Mutations in an antibody Fv directed against acylphosphatase

The target was acylphosphatase from Gammaproteobacteria: MAAIIKKAIVKGRVQGVFYRASTREKALSLELCGYAKNLSDGSVEVLAQGEGDKVEELMQWLWTGSPASDVSAVTLLETVEEPGFTSFTTA

The starting Fv, numbered sequentially along each chain, was: VH: EVQLVQSGAEVKKPGESLKISCKGSGYTSTYAFFGWVRQMPGKGLEWMGLIQVAKGYIEYSPSFQGQVTISADKSITTAYLQWSSLKASDTAMYYCARVPLVLGGALGSWGQGTLVTVSS VL: DIVMTQTPLSSPVTLGQPASISCRSSQSLDEPGVIRRFSWLQQRPGQPPRLLIYEVSNRASGVPDRFSGSGAGTDFTLKISRVEAEDVGVYYCMQSLQQPYTFGGGTKVEIK

The two are predicted to dock like this:
């Protein structure tokens, strides 16, 4: 299956609770590339690239997040196709 | 391809309890969202609510809040719809559906339905 | 709750001719930069519903290209360019912008 790219904004208590690190761990277990990035408004931006079913699983998992997190919303953004990422990073 | 397998048709009397099931097959993630939809005989579709199996997160449509219980068993990736006391007006077809986030919450896969008949 | 209003209620069409179904929502379904949460379902006689169109205009897997969706804001349209016998059934629009998700009342497509 061709790779897809999806981006989501995660809101709630999601900064300072290891959310980005947990997201990276989950994404690597699914063989996904992209990033998890803290935004100035307290949300986390997650971009995932890879096999469609694996991207969907990550997006679903974002509602769970890290043990200390408390997710209130996961909102998917319009997809912009870009050249591939080679890793999954945090910022 | 994800398949949703629902439990079989039920014939019940008013006041009886009932629990029907919807099981994801294949490589179904335990993080999946399952939705429940009612279709009364000859009528359209009505959203009842959804559950995320792994977290137990549940949203009910206001019309069904307190009327049914949505639950799940994450060990077998199964969602449930349950009545403590059935009414004749609960006679309907009940569908489960997957709610994929990458499709904007569109109902991508459907079970075959469970017909529930409640009559004296 | 977001009310979804479909027209017509019934659409008898001659085989091979086009059909058009409209759906109007009681509030805009658009959010800037966010994927569009509007879809079309098809329910053939005696069968469960199936996903036809997601995100306003994207055909689901296995859906023929004679089906197309369009729209924005509060106004959405499903078109069938050349109706075939297998297209008989009831079509529903659906919003997934907010809970509770809501459906249109349905449009019955039949061959006349």
């Amino acid at each position: 299956m061709a790779a897809i790219i999806k981006k989501a904004i995660v809101k709630g208590r999601v900064q300072g609770v290891f959310y980005r690190a947990s997201t990276r761990e989950k994404a690597l277990s699914l063989e996904l590339c992209g990033y998890a990035k803290n935004l100035s408004d307290g949300s986390v931006e997650v971009l995932a690239q890879g096999e469609g079913d694996k991207v969907e699983e990550l997006m679903q998992w974002l509602w769970t997040g890290s043990p200390a997190s408390d997710v209130s919303a996961v909102t998917l953004l319009e997809t912009v196709e870009e050249p591939g990422f080679t890793s999954f990073t945090t910022a | 391809e994800v398949q949703l397998v629902q439990s079989g048709a039920e014939v019940k009397k008013p006041g009886e309890s009932l629990k029907i099931s919807c099981k994801g097959s294949g490589y179904t993630s335990t993080y999946a969202f399952f939705g429940w939809v009612r279709q009364m005989p000859g009528k359209g579709l009505e959203w009842m609510g959804l559950i995320q199996v792994a977290k137990g997160y549940i949203e009910y449509s206001p019309s069904f809040q307190g009327q049914v219980t949505i639950s799940a068993d994450k060990s077998i990736t199964t969602a449930y719809l349950q009545w403590s006391s059935l009414k004749a007006s609960d006679t309907a077809m009940y569908y489960c559906a997957r709610v994929p986030l990458v499709l904007g919450g569109a109902l991508g896969s459907w079970g075959q339905g469970t017909l529930v008949t409640v009559s004296s | 709750d977001i009310v979804m209003t479909q027209t017509p209620l019934s659409s008898p069409v001659t085989l091979g001719q086009p059909a058009s179904i409209s759906c109007r929502s009681s509030q805009s379904l658009d959010e800037p930069g966010v994927i569009r949460r509007f879809s079309w379902l098809q329910q053939r006689p005696g069968q469960p519903p199936r996903l036809l169109i997601y995100e306003v205009s994207n055909r689901a897997s296995g859906v023929p290209d004679r089906f197309s969706g369009s729209g924005a804001g509060t106004d959405f349209t499903l078109k069938i360019s050349r109706v075939e016998a297998e297209d008989v059934g009831v079509y529903y629009c659906m919003q997934s912008l907010q809970q509770p998700y809501t459906f249109g009342g349905g449009t019955k497509v039949e061959i006349k």

All structures and mutational effects came from computation, and none was measured experimentally.

The first candidate, heavy-chain Val99Tyr/Val102Asp, scored far below the starting design, which served as the reference. In CDR-H3, Val102 had rested against target Lys6, Glu56 and Leu76, with a backbone hydrogen bond to Glu56. Aspartate touched only Glu56, bringing two negative charges together, while Tyr99 found no stable contact. Repulsion probably contributed, although the mutations were not tested separately.

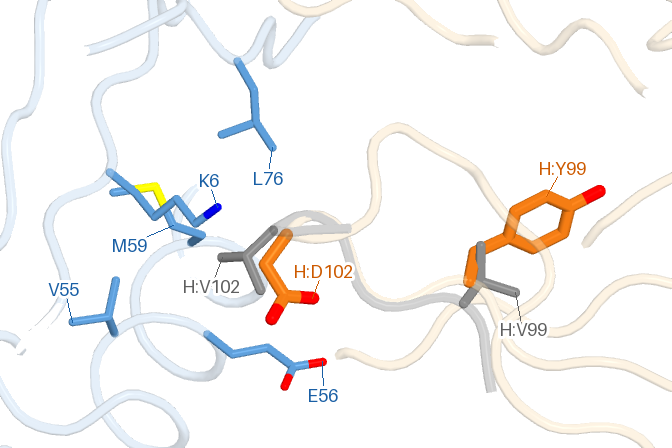
Heavy-chain Val99Tyr/Val102Asp, with old side chains in gray, new ones in orange, and target Lys6, Glu56 and Leu76 in blue. Dashes in these pictures mark polar contacts in a single prediction; the discussion ignores those that don't recur across predictions.

Heavy-chain Tyr31Gln/Val102Tyr with light-chain Val34Tyr was predicted to bind much worse than the reference. Heavy-chain Tyr31 had lain against target Gln60 and Trp61, heavy-chain Val102 against Lys6, Glu56 and Leu76, and light-chain Val34 against Thr75. The mutant could not be placed reliably on the target, so no new contacts were available to explain the loss.

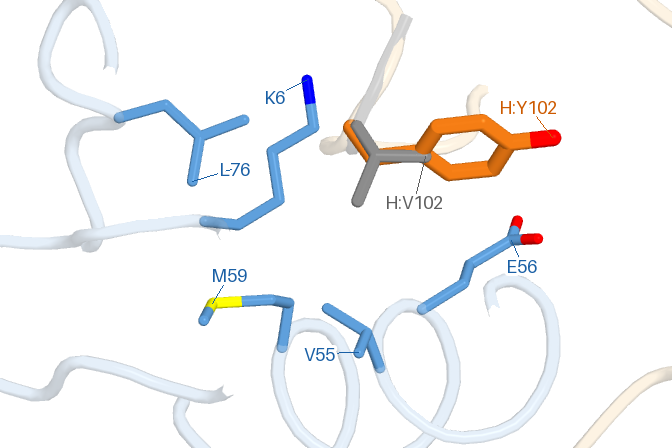
Heavy-chain Val102Tyr with target Lys6, Glu56 and Leu76.

Heavy-chain Gln52Tyr/Tyr57Arg, in CDR-H2, scored above the reference and replaced it. Tyr52 kept glutamine's hydrogen bond to the target Gln60 backbone, added bonds to the backbone and side chain of Thr64, and packed against Gln60 and Trp63. Arg57 also reached target Trp63, whereas Tyr57 had made no lasting contact. A ring tipped with a hydroxyl appeared to suit this helix, which offered both nonpolar surface and hydrogen-bonding partners.

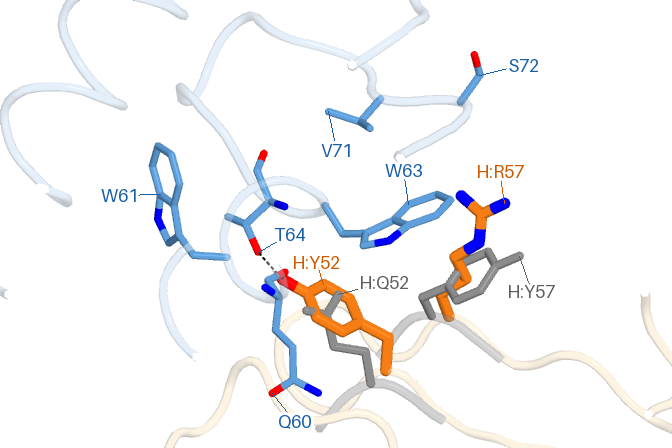
Heavy-chain Gln52Tyr/Tyr57Arg with target Gln60, Trp63 and Thr64.

Predicted binding worsened with heavy-chain Arg57Gln/Leu101Tyr. Gln57 lost contact with target Trp63. Leu101 had touched target Met59, Gln60 and Leu76; tyrosine retained Leu76 but exchanged the other two for Trp63 and Val74. Neighboring heavy-chain Pro100 and Val102 also lost packing, suggesting that the larger ring disturbed the loop despite its new hydrogen bond to target Trp63.

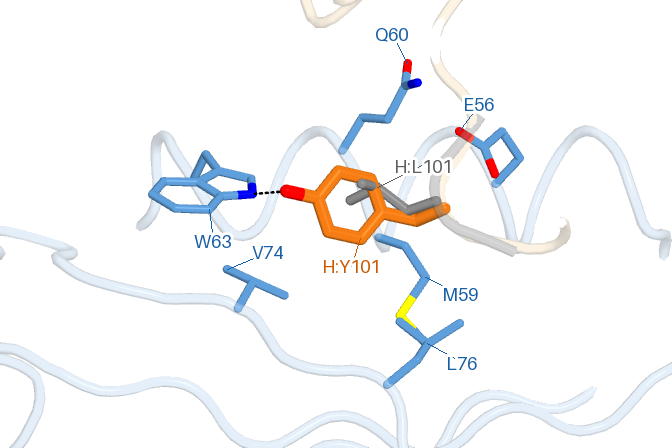
Heavy-chain Leu101Tyr with target Met59, Gln60, Trp63, Val74 and Leu76.

Heavy-chain Tyr27Leu/Val99Ile/Val102Thr was predicted to bind better and became the reference. Threonine, similar in shape to valine, preserved the contacts with target Lys6, Val55, Glu56, Met59 and Leu76 while adding a side-chain hydrogen bond to Glu56. Ile99 maintained a backbone bond to target Gln60, and Leu27 gave up tyrosine's bond to target Glu57. The Thr102 hydroxyl was a plausible source of the gain, but its effect was not isolated.

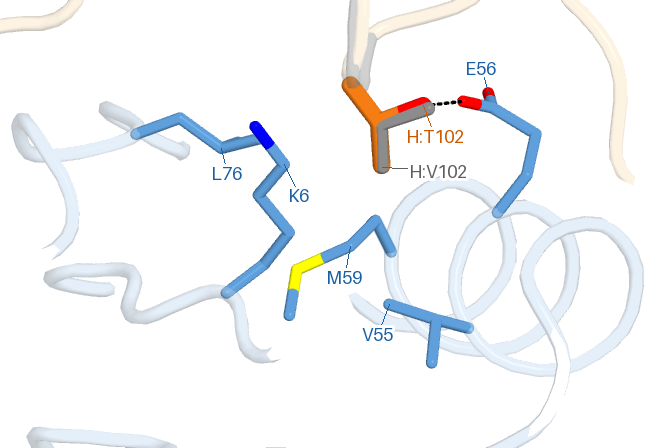
Heavy-chain Val102Thr with target Lys6, Val55, Glu56, Met59 and Leu76.

Heavy-chain Arg57Met/Leu101Arg/Thr102Glu scored far below this reference. Met57 still touched target Trp63, but Arg101 lost leucine's contacts with target Met59 and Leu76, and both CDR-H3 positions lost their hydrogen bonds to target Glu56. Glu102 placed a carboxylate beside that same residue, as aspartate had, again pointing to repulsion. The salt bridge between light-chain Glu55 and target Lys6 also disappeared.

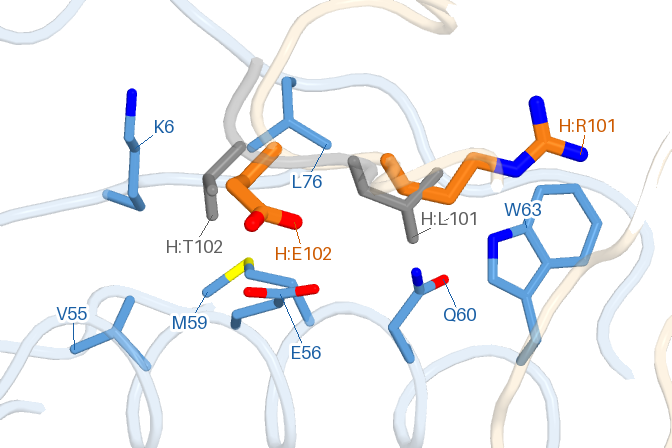
Heavy-chain Leu101Arg/Thr102Glu with target Glu56, Met59, Trp63 and Leu76.

Light-chain Val34Leu scored about level with the reference and was not retained. Both side chains lay against target Thr75, so the extra carbon apparently offered little at this CDR-L1 position.

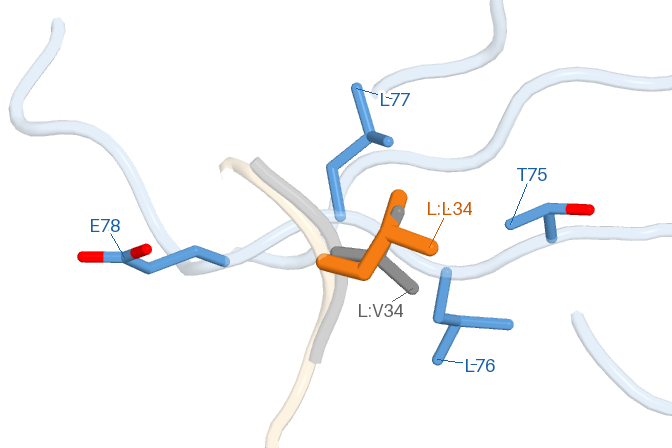
Light-chain Val34Leu with target Thr75 through Glu78.

Heavy-chain Thr28Ile/Val53Leu left predicted binding essentially unchanged, and the reference stood. Ile28 lost threonine's contact with target Glu57, and neither residue at heavy-chain position 53 engaged the target steadily. Elsewhere, heavy-chain Arg57 gained a hydrogen bond to the target Val71 backbone while two bonds to target Gln60 were lost, changes that may have offset each other.

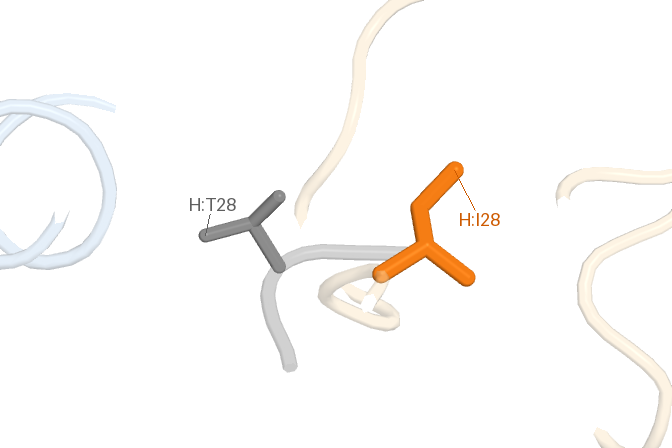
Heavy-chain Thr28Ile, with the previous binder superimposed on the new pose.

Combining heavy-chain Tyr52Gln with light-chain Val34Arg/Phe38Leu gave much worse predicted binding. Heavy-chain Gln52 touched target Trp63 but made none of tyrosine's hydrogen bonds to Gln60 and Thr64. In the light chain, Arg34 left target Thr75 and only grazed Glu78, and position 38 had no stable contact before or after. Losses on both chains may have contributed.

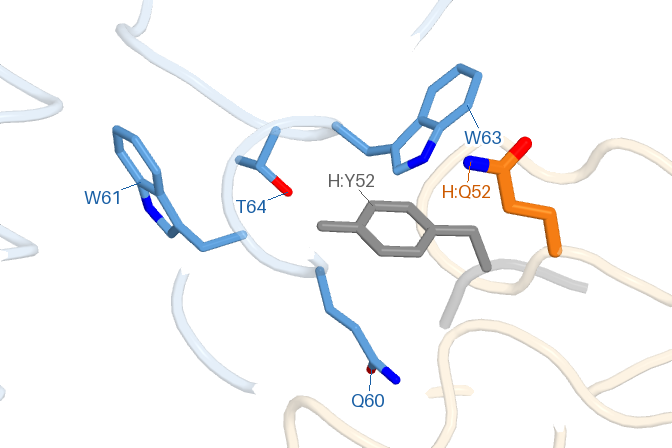
Heavy-chain Tyr52Gln with target Gln60, Trp63 and Thr64.

The candidate bearing heavy-chain Tyr52Leu/Leu103Tyr scored below the reference. Leu52 preserved contact with target Trp63 but, lacking a polar group, lost the bonds to Gln60 and Thr64. Leu103 had only brushed target Glu56, and Tyr103 found no steady partner. This suggested that hydrophobic contact alone could not replace heavy-chain Tyr52.

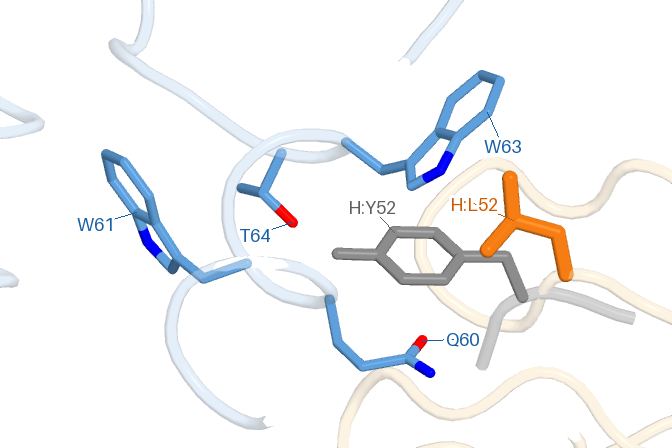
Heavy-chain Tyr52Leu with target Gln60, Trp63 and Thr64.

The single mutation heavy-chain Leu101Trp was predicted to bind worse. Tryptophan kept the backbone bond to target Glu56 and the contact with Leu76, but traded Met59 and Gln60 for Trp63. The light-chain Glu55 salt bridge to target Lys6 was also lost. Tyrosine, arginine and tryptophan had all lost contact with target Met59, implying that the smaller leucine fitted this site more closely.

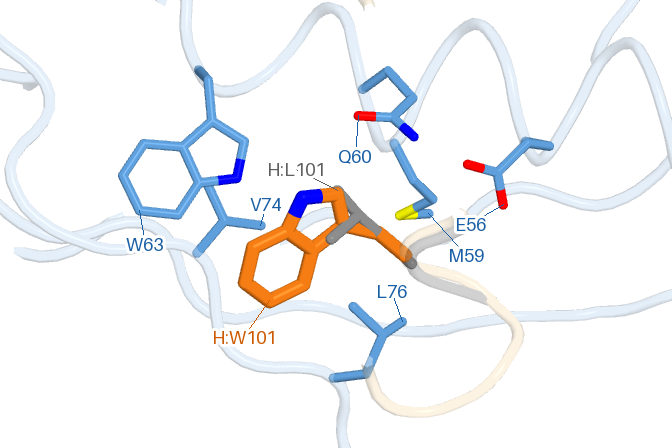
Heavy-chain Leu101Trp with target Met59, Gln60, Trp63 and Leu76.

Heavy-chain Lys55Phe with light-chain Val34Asp scored far below the reference. Heavy-chain Phe55 packed against target Thr64, which lysine had only skimmed, but heavy-chain Tyr52 lost its bond to that residue's backbone. Light-chain Asp34 replaced valine's packing against target Thr75 with marginal contacts along Thr75 to Glu78. An acid may have been unfavorable near target Glu78, though the contacts, some of them gains, did not fully explain so large a decline.

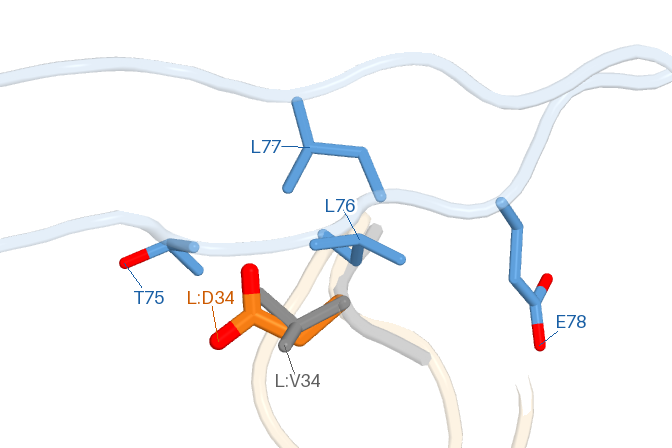
Light-chain Val34Asp with target Thr75 through Glu78.

Heavy-chain Tyr52Phe worsened predicted binding. The ring still lay against target Gln60 and Trp63, but the hydrogen bonds to Gln60 and Thr64 were gone. Because only the hydroxyl was removed, this candidate gave the clearest evidence that those bonds mattered.

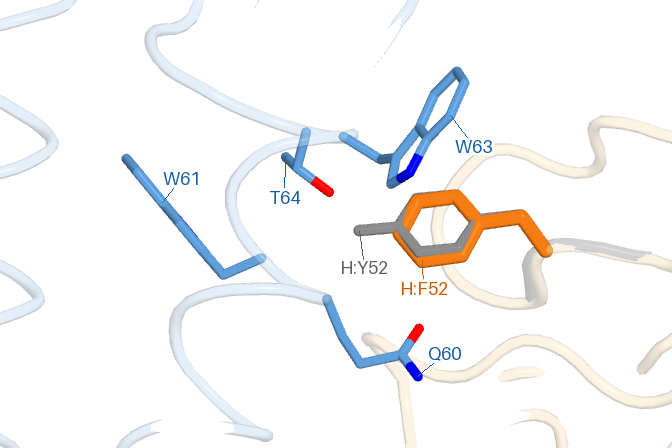
Heavy-chain Tyr52Phe with target Gln60, Trp63 and Thr64.

Heavy-chain Leu27Tyr/Ala32Ser scored on a par with the reference and was not adopted. Position 27 remained at the fringe of target Glu57, and position 32 at the fringe of target Gln60. Restoring tyrosine at no evident cost suggested that Leu27 had contributed little to the earlier gain.

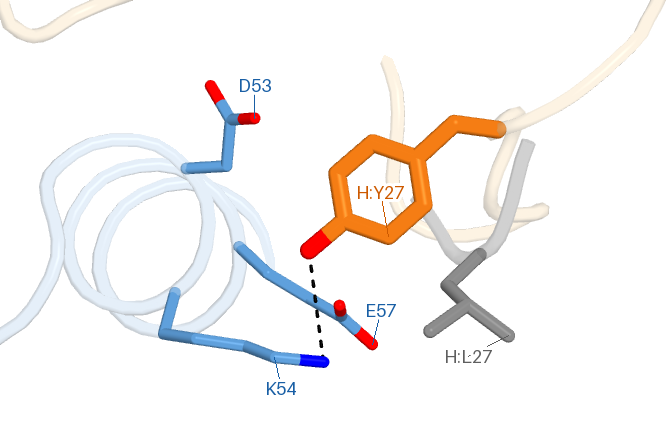
Heavy-chain Leu27Tyr with target Asp53, Lys54 and Glu57, the previous binder superimposed on the new pose.

With heavy-chain Tyr31Lys, predicted binding was about the same, and the reference was kept. Lysine maintained the contacts with target Trp61 and Thr64 but not Gln60. Its long aliphatic stem presumably substituted for much of the ring.

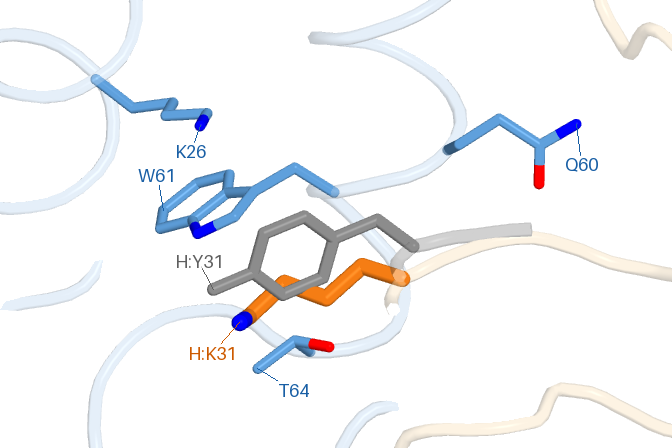
Heavy-chain Tyr31Lys with target Lys26, Gln60, Trp61 and Thr64.

Heavy-chain Pro100Thr scored above the reference and was carried forward. Proline and threonine both packed against target Glu56, while heavy-chain Thr102 lost contact with target Met59 and Leu76. The contacts therefore did not explain the improvement; release of proline's backbone constraint was one possibility.

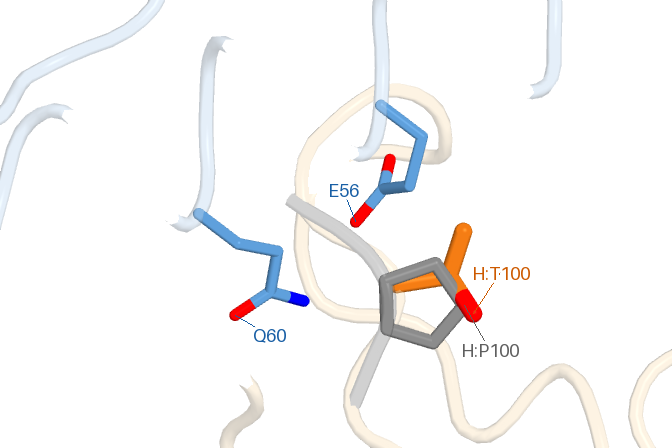
Heavy-chain Pro100Thr with target Glu56 and Gln60.

The best design overall carried heavy-chain Tyr27Leu/Gln52Tyr/Tyr57Arg/Val99Ile/Pro100Thr/Val102Thr and an unchanged light chain. Its interface was modelled with confidence, and it was predicted to bind far better than the starting Fv. Its sequence was: VH: EVQLVQSGAEVKKPGESLKISCKGSGLTSTYAFFGWVRQMPGKGLEWMGLIYVAKGRIEYSPSFQGQVTISADKSITTAYLQWSSLKASDTAMYYCARITLTLGGALGSWGQGTLVTVSS VL: DIVMTQTPLSSPVTLGQPASISCRSSQSLDEPGVIRRFSWLQQRPGQPPRLLIYEVSNRASGVPDRFSGSGAGTDFTLKISRVEAEDVGVYYCMQSLQQPYTFGGGTKVEIK

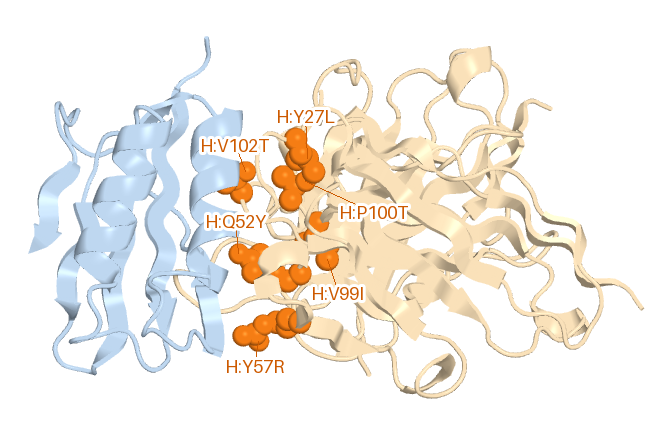
The final complex, with the target in pale blue, the binder in pale orange and the mutated side chains as orange spheres.

Taken together, the predictions favored a binder that engaged the target helix from Glu56 to Thr64 with its heavy chain, and Thr75 to Glu78 with its light chain. In the heavy chain, position 52 called for tyrosine, with its ring against target Trp63 and its hydroxyl bonded to Gln60 and Thr64. Leucine was preferred at 101, against target Met59, Gln60 and Leu76, and threonine over proline at 100. Position 102 suited a small, uncharged residue, with threonine able to bond to target Glu56. Arg57 added contacts with target Trp63 and Val71, though its separate value was not established, and position 31 accepted tyrosine or lysine.

In the light chain, the favored arrangement had valine or leucine at 34 against target Thr75, backbone bonds from Gly33 and Ile35 to target Glu78 and Leu76, and Glu55 paired with target Lys6. The predictions argued against removing the heavy-chain Tyr52 hydroxyl or enlarging heavy-chain Leu101. On the evidence of combined mutations, they also disfavored a charge at light-chain position 34 and an acid at heavy-chain position 102, beside target Glu56.